# Fitting a minibinder to a basic surface on a CRM domain

How do you hold on to a surface rich in arginine, lysine and histidine? Water already solvates these side chains well, so a binder has to repay every polar group it covers with a well-placed partner, while finding nonpolar surface to rest against. That is the problem posed by our target, a CRM domain-containing protein from Gammaproteobacteria.

Here is the target: MPLTNQQIRHLRSLAHHLKPIVMIGEKGVTENLSTELNRALEDHELIKVSIAGADKEERGTITKALCQTSGAQLVQRIGRISVLYRPSQKPQIVIPTRN

And here is our starting minibinder, 94 residues long: SGIRIYIDVEPRDEEGEVIVEDPNGEIEVVEFKEDDSEGLEGLSLEEKRLAIMIRLLRKAAAKYSENDPDERRIRRALLRAADYLEEQLRRRLQ

Computed backbone of the complex, before any changes:
């Protein structure tokens, strides 16, 4: 289900202190990257992805592709960093309940 | 616990956000938008960073009322931070 604005604000607050753990170079979304991304999302649920070597428009396109291929939702994008969220099979991160 | 203020800025893209967490755990998020970017031409990247931070802090402060003591405290903390950064920016421009 789509995240509410309250849930996104909560996730942005949690994400602020995170360091990027997935790095995307000029080749964009490769098969090896997709495997790495899925593992990172299952392990951590909320991650930062750093996208190097692309302009602003291309970084947006890459981020959209990451969400589509992984099933993650975009929490925030600033500069080269995209913050992605996908709950694992056994969710670890508690997010605010819907009203 | 106290007021927490987090700022992330990318001056090259003129993007950024401020996250304000009050003592009750309520979270406000304020983003730097196209309307906020007037007058940044000619600044260095570090000057842009300061300018964006200042504008974000002031935009966030506007979310809090002077009429409620708890909100007034948050508002004034944000404005003091903005004033401090404005002094730093002024010194760099001299």

Every structure and binding outcome I describe is a computed prediction, not a measurement.

The binder presents three strands and a loop. Strand 1 carries Y6, D8 and E10, the loop carries D13, strand 2 carries E15, E17 and I19, and strand 3 carries I27, V29 and E31. Each variant is made from the best design so far.

## Strands 1 and 2, facing the target's H16 and R12

We begin with D8Y, a variant that probably binds far less strongly. The binder's D8 forms a hydrogen bond with the target's H16, and with tyrosine there the binder has no reliable placement on the target. A large ring presumably cannot put its hydroxyl where the short carboxylate sat. We keep D8.

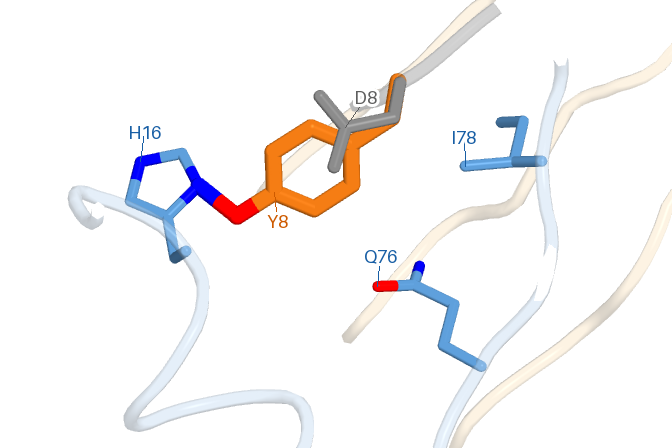
D8Y beside the target's H16, Q76 and I78, with the old side chain in gray, the new one in orange and target residues in blue. Only one of the repeated predictions is pictured each time, with dashes for its possible hydrogen bonds; some don't hold up in repeat predictions, and the text doesn't count them.

After E17I, the interface is plausibly much less stable. The binder's E17 makes a salt bridge to the target's R12, hydrogen-bonds to its Q76, and lies against its Q76 and I78. Isoleucine could supply packing but no polar bonds, which may be why no convincing complex emerges.

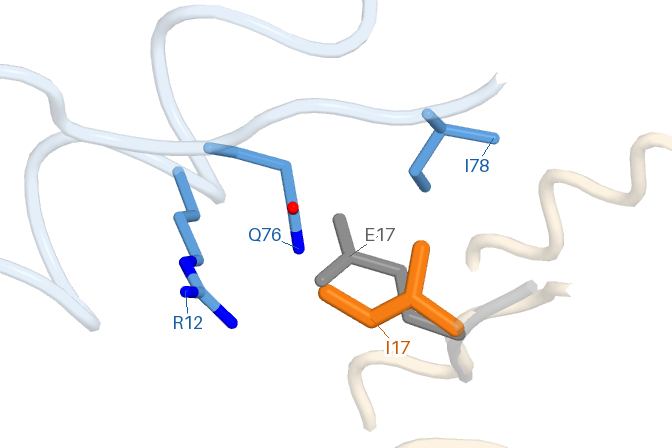
E17I, laid onto the earlier design's pose, with the target's R12, Q76 and I78.

The sequence containing Y6R+E17W is predicted to bind far more loosely. The binder's Y6 rests on the target's H16 and H17. Arginine brings positive charge toward a basic surface, while tryptophan replaces the carboxylate at 17 with a bulky ring. The binding mode becomes uncertain, and either mutation could be responsible.

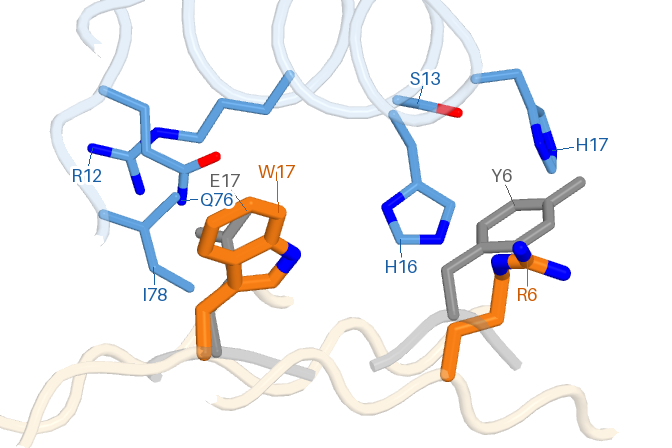
Y6R+E17W among the target's R12, S13, H16, H17, Q76 and I78.

As for E17A+I27N, it is expected to weaken affinity greatly. Alanine is too short to bond with the target's R12 or Q76. On strand 3, the binder's I27 lies along the target's R9 and hydrogen-bonds to it through the backbone. Asparagine retains that backbone but offers less nonpolar surface. There is no trustworthy pose, and we cannot separate the two effects.

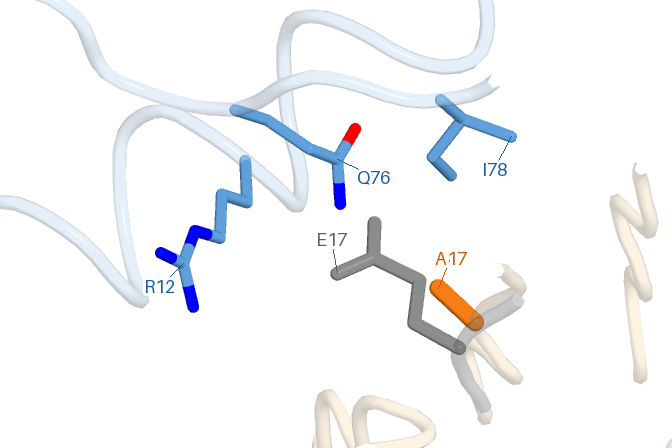
The E17A mutation with the target's R12, Q76 and I78.

## Strand 1, beside the target's G79

The E10S form of the binder likely grips the target much less tightly. The binder's E10 sits against the target's G79, and with serine the complex is no longer well defined. A glycine offers only backbone to lean on, and serine may be too short to reach it. A negative charge is also lost.

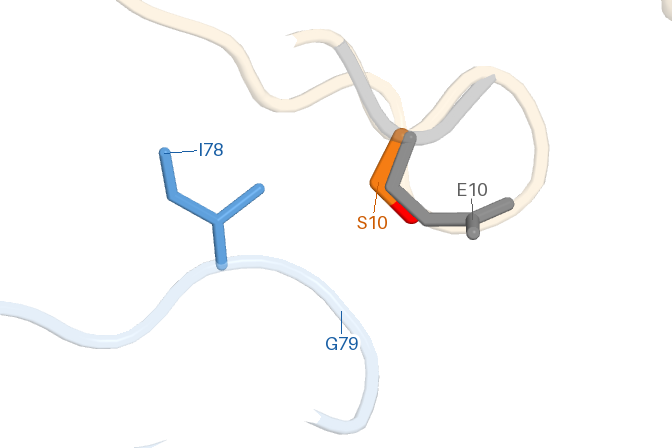
E10S, superimposed on the earlier design's pose, near the target's I78 and G79.

For E10R, the computed verdict on binding is much worse. Arginine has ample length to reach the target's G79, yet the binder again finds no settled position, so length alone seems insufficient. Both replacements remove an acid, which suggests that charge matters here even without a salt bridge. E10 stays.

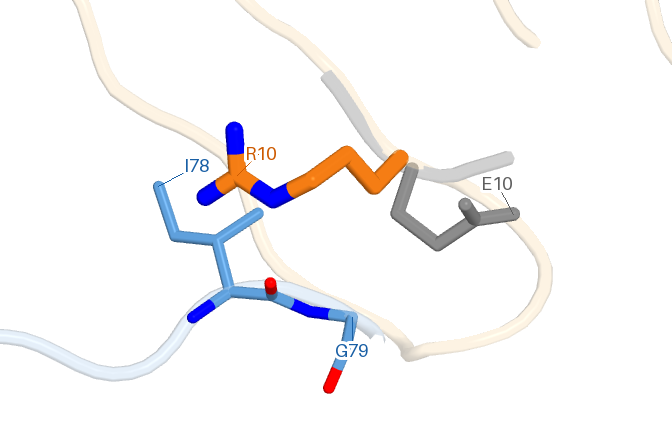
E10R, laid onto the earlier design's pose, near the target's I78 and G79.

## Across the sheet and loop, from the target's R9 to its R59

The Y6T+I27Y variant probably binds far less strongly. Threonine shortens the side chain that met the target's H16 and H17, while tyrosine enlarges the one against its R9. A gap in one place or crowding in the other is conceivable, but there is no dependable structure to tell us which.

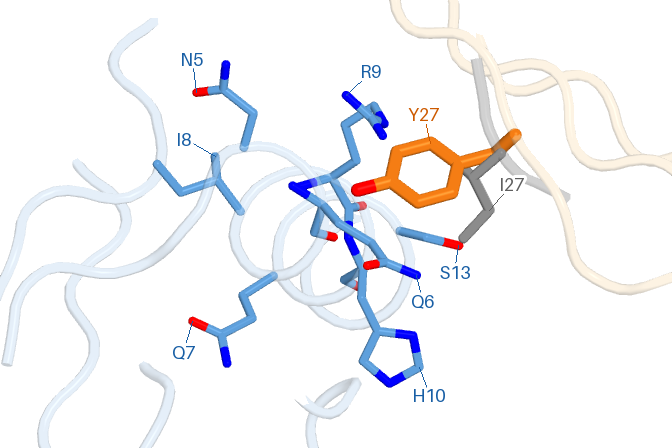
I27Y, overlaid on the earlier design's pose, with target residues including Q6, R9, H10 and S13.

With D13L, the interface is plausibly far less stable. The binder's loop residue D13 forms a salt bridge with the target's R59 and touches its K56. Leucine offers those cations only hydrocarbon, and no clear binding mode survives. I infer that this loop needs its charge pairing.

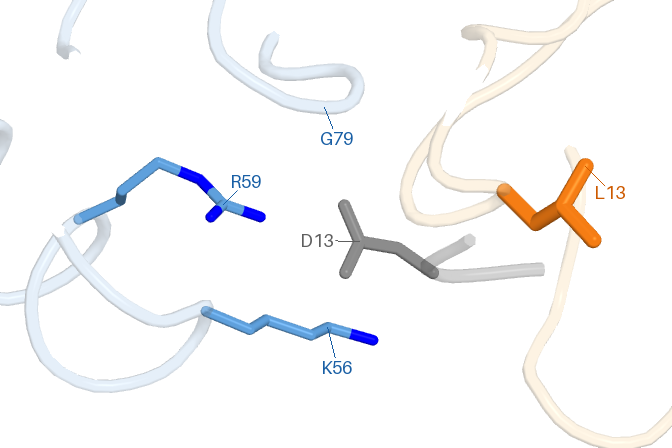
D13L, placed on the earlier design's pose, with the target's K56, R59 and G79.

The sequence containing G16F is modelled as binding much more loosely. The binder's G16, on strand 2, only grazes the target's I78. Phenylalanine is ordinarily a good partner for isoleucine, but here it leaves the docking unresolved. Such a faint contact does not explain the loss. Perhaps the ring has no room, or the strand depends on glycine's backbone freedom.

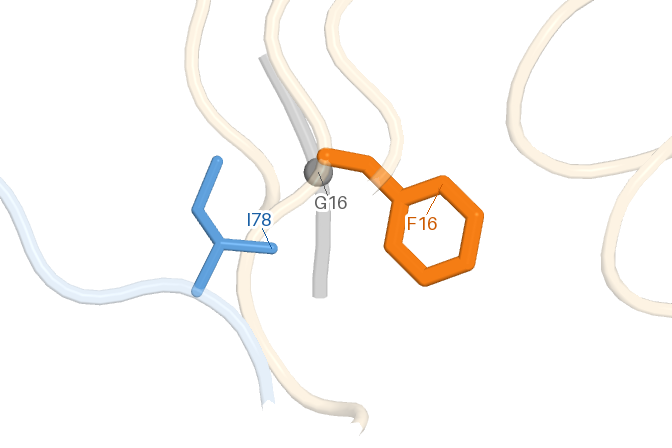
G16F, laid onto the earlier design's pose, next to the target's I78.

## The target's helix and its histidine pair

Turning to Y6E, the prediction is a sharp drop in affinity. The binder gives up the ring that covered the target's H16 and H17, and it can no longer be placed with confidence. An extra acid is apparently not welcome everywhere on a basic target, and this spot may prefer nonpolar cover.

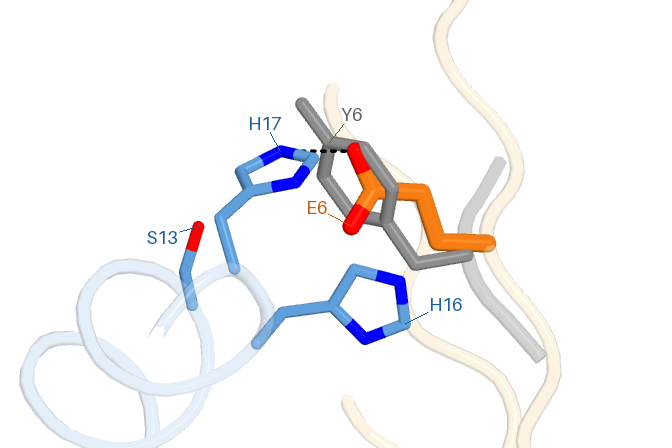
Y6E facing the target's S13, H16 and H17.

The I27D form likely grips the target less tightly, though the loss is smaller. The binder's I27 had both packing and a backbone hydrogen bond with the target's R9, whereas D27 bonds to the target's S13 instead.

Other contacts rearrange too. The binder's E15 now meets the target's I78, its I19 meets the target's H16, and its E21 hydrogen-bonds to the target's H17. Meanwhile, the target's R12 loses its salt bridge to the binder's E17 and its packing with I19. The new contacts seem not to repay those lost at the arginines, and the starting sequence remains the best design so far.

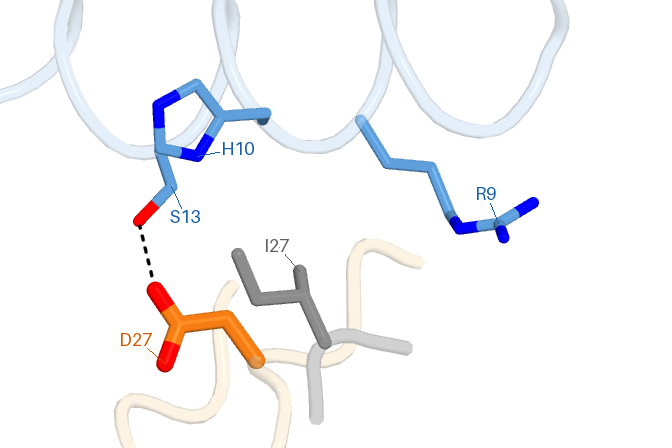
I27D with the target's R9, H10 and S13.

For Y6L, the computed verdict is improved binding. Tyrosine touched the target's H16 and H17, while leucine touches only H16. Nearby, the binder's D8 exchanges its hydrogen bond to that histidine for packing against the target's I78. These contacts do not obviously explain the gain, but a smaller nonpolar side chain may sit more comfortably on H16. We carry L6 forward in the best design so far.

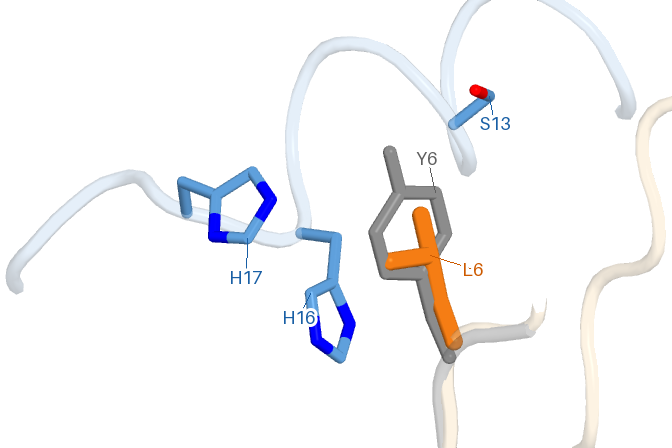
Y6L facing the target's S13, H16 and H17.

## Strand 2's polar contacts and the neighbouring strands

The L6Q+E15D variant probably binds far less strongly. Glutamine puts a polar amide where leucine met the target's H16. The binder's E15 forms a salt bridge with the target's K56 and a hydrogen bond to the backbone of its G79. Aspartate keeps the charge but is one methylene shorter, so it may not reach. No credible pose results, and we cannot blame E15D alone.

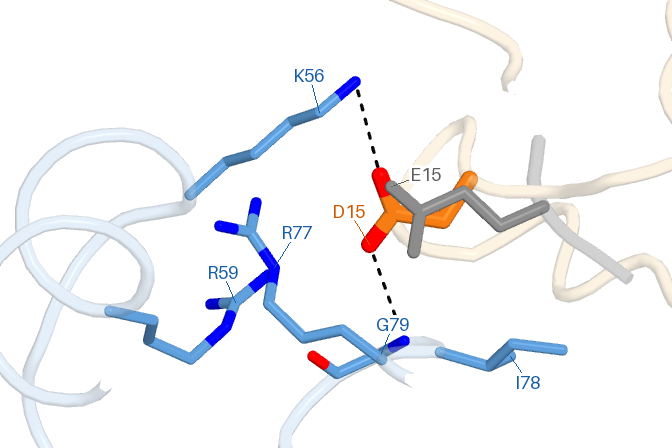
The E15D mutation with the target's K56, R59, R77, I78 and G79.

After E17Q+I27V, the interface is plausibly far more stable. The binder's Q17 replaces the salt bridge to the target's R12 with a hydrogen bond, keeps the bond to Q76, and still lies against Q76 and I78. Unlike isoleucine, tryptophan or alanine, glutamine preserves glutamate's shape and polar tip, so those may matter more here than charge. The binder's V27 retains the backbone bond and packing with the target's R9 and also touches its S13.

Elsewhere, the binder's D8 leaves the target's I78 and regains its hydrogen bond to H16, and the binder's V29 gains contact with the target's R12. The binder's own R12 is also no longer close to the target's R80, which presumably eases repulsion. Neither mutation appears alone, so the credit belongs to the pair. Both join L6 in the best design so far.

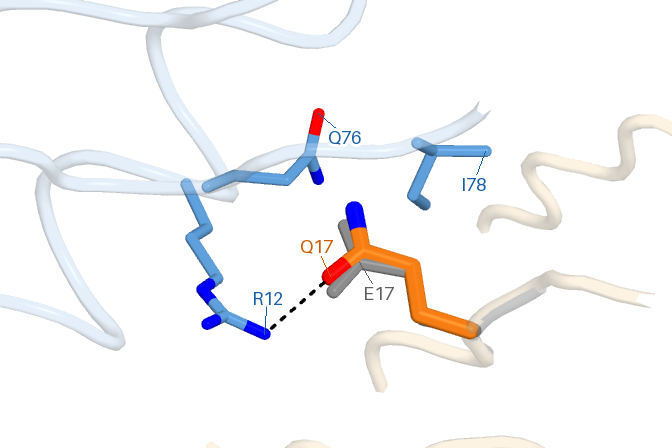
The E17Q mutation with the target's R12, Q76 and I78.

## Contacts at the target's H16, R59 and R9

The sequence containing L6Y is predicted to bind much more loosely. Restoring tyrosine adds the target's H17 back to the contact with H16, but the binder's Q17 stops packing against the target's Q76. The larger ring may nudge the neighbouring strand out of position. Leucine is thus favored over tyrosine in both backgrounds.

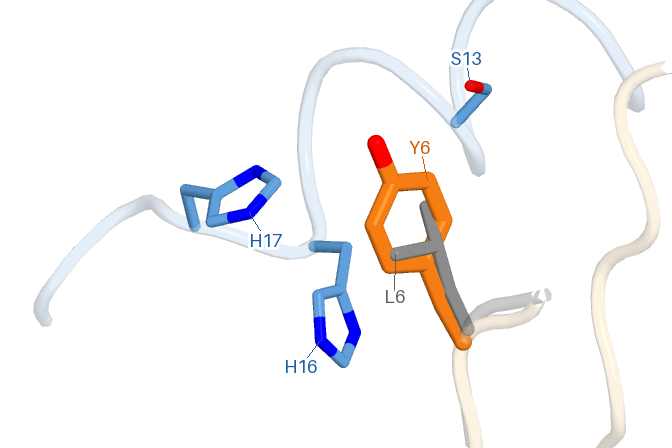
L6Y beside the target's S13, H16 and H17.

As for D13S+V27E, it is expected to weaken affinity severely. Serine removes the charge that paired with the target's R59, and glutamate puts a charge where valine rested on the target's R9 and S13. The binder's placement becomes unreliable. D13L and I27D suggest that both positions are sensitive, but this pair cannot tell us which matters more.

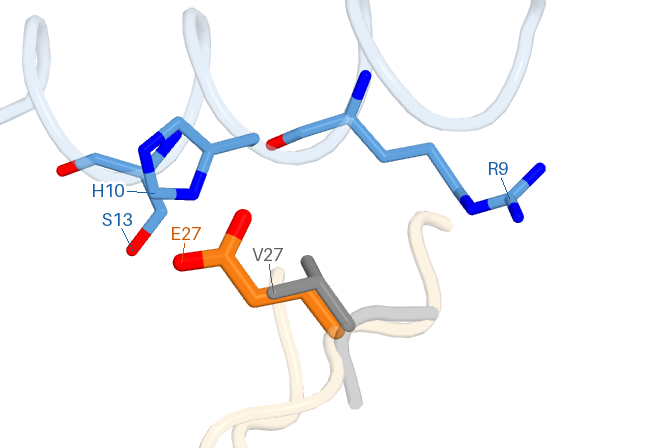
V27E, superimposed on the earlier design's pose, with the target's R9, H10 and S13.

The L6Q form likely grips the target far less tightly. Glutamine lies against the target's H16 just as leucine does, so the contacts alone do not explain it. My inference is that partly burying an amide costs hydration without earning a hydrogen bond. This also means that L6Q might account for the L6Q+E15D result by itself. We keep L6.

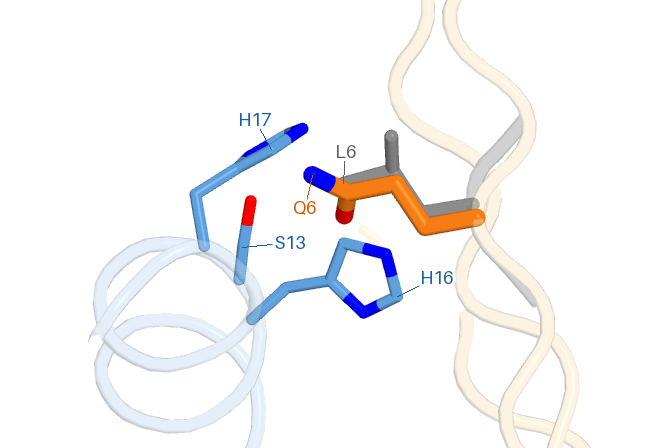
L6Q beside the target's S13, H16 and H17.

## The whole interface

The best design overall carries Y6L+E17Q+I27V. It is predicted to bind far better than the start, and its interface is modelled with confidence.

Here is its sequence: SGIRILIDVEPRDEEGQVIVEDPNGEVEVVEFKEDDSEGLEGLSLEEKRLAIMIRLLRKAAAKYSENDPDERRIRRALLRAADYLEEQLRRRLQ

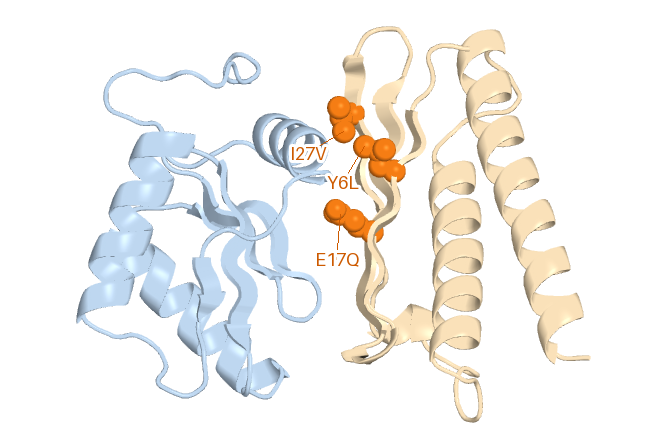
The final complex, with the target in pale blue, the binder in pale orange and the side chains that differ from the start as orange spheres.

So what does this target want from a binder? The predictions favor modest nonpolar side chains at binder positions 6 and 27: leucine against the target's H16, and a branched residue such as valine against its R9 and S13, with the backbone bonded to R9. The binder's I19 and V29 extend that cover over the target's R9, R12 and S13. At binder position 17, they favor a side chain of glutamate's length that can hydrogen-bond to the target's R12 and Q76, with glutamine doing best when accompanied by V27.

They also favor keeping the surrounding acids: the binder's D8 at the target's H16, E10 at its G79, and D13 at its R59. The binder's E15 and E31 pair with the target's K56 and R12, respectively, although no variant isolates their contributions, or those of I19 and V29.

The predictions argue against large rings at binder positions 6, 8 and 16, polar side chains at 6, a purely nonpolar one at 17, and acids at 27. On this basic surface, they favor negative charge at particular sites, with close nonpolar packing in between.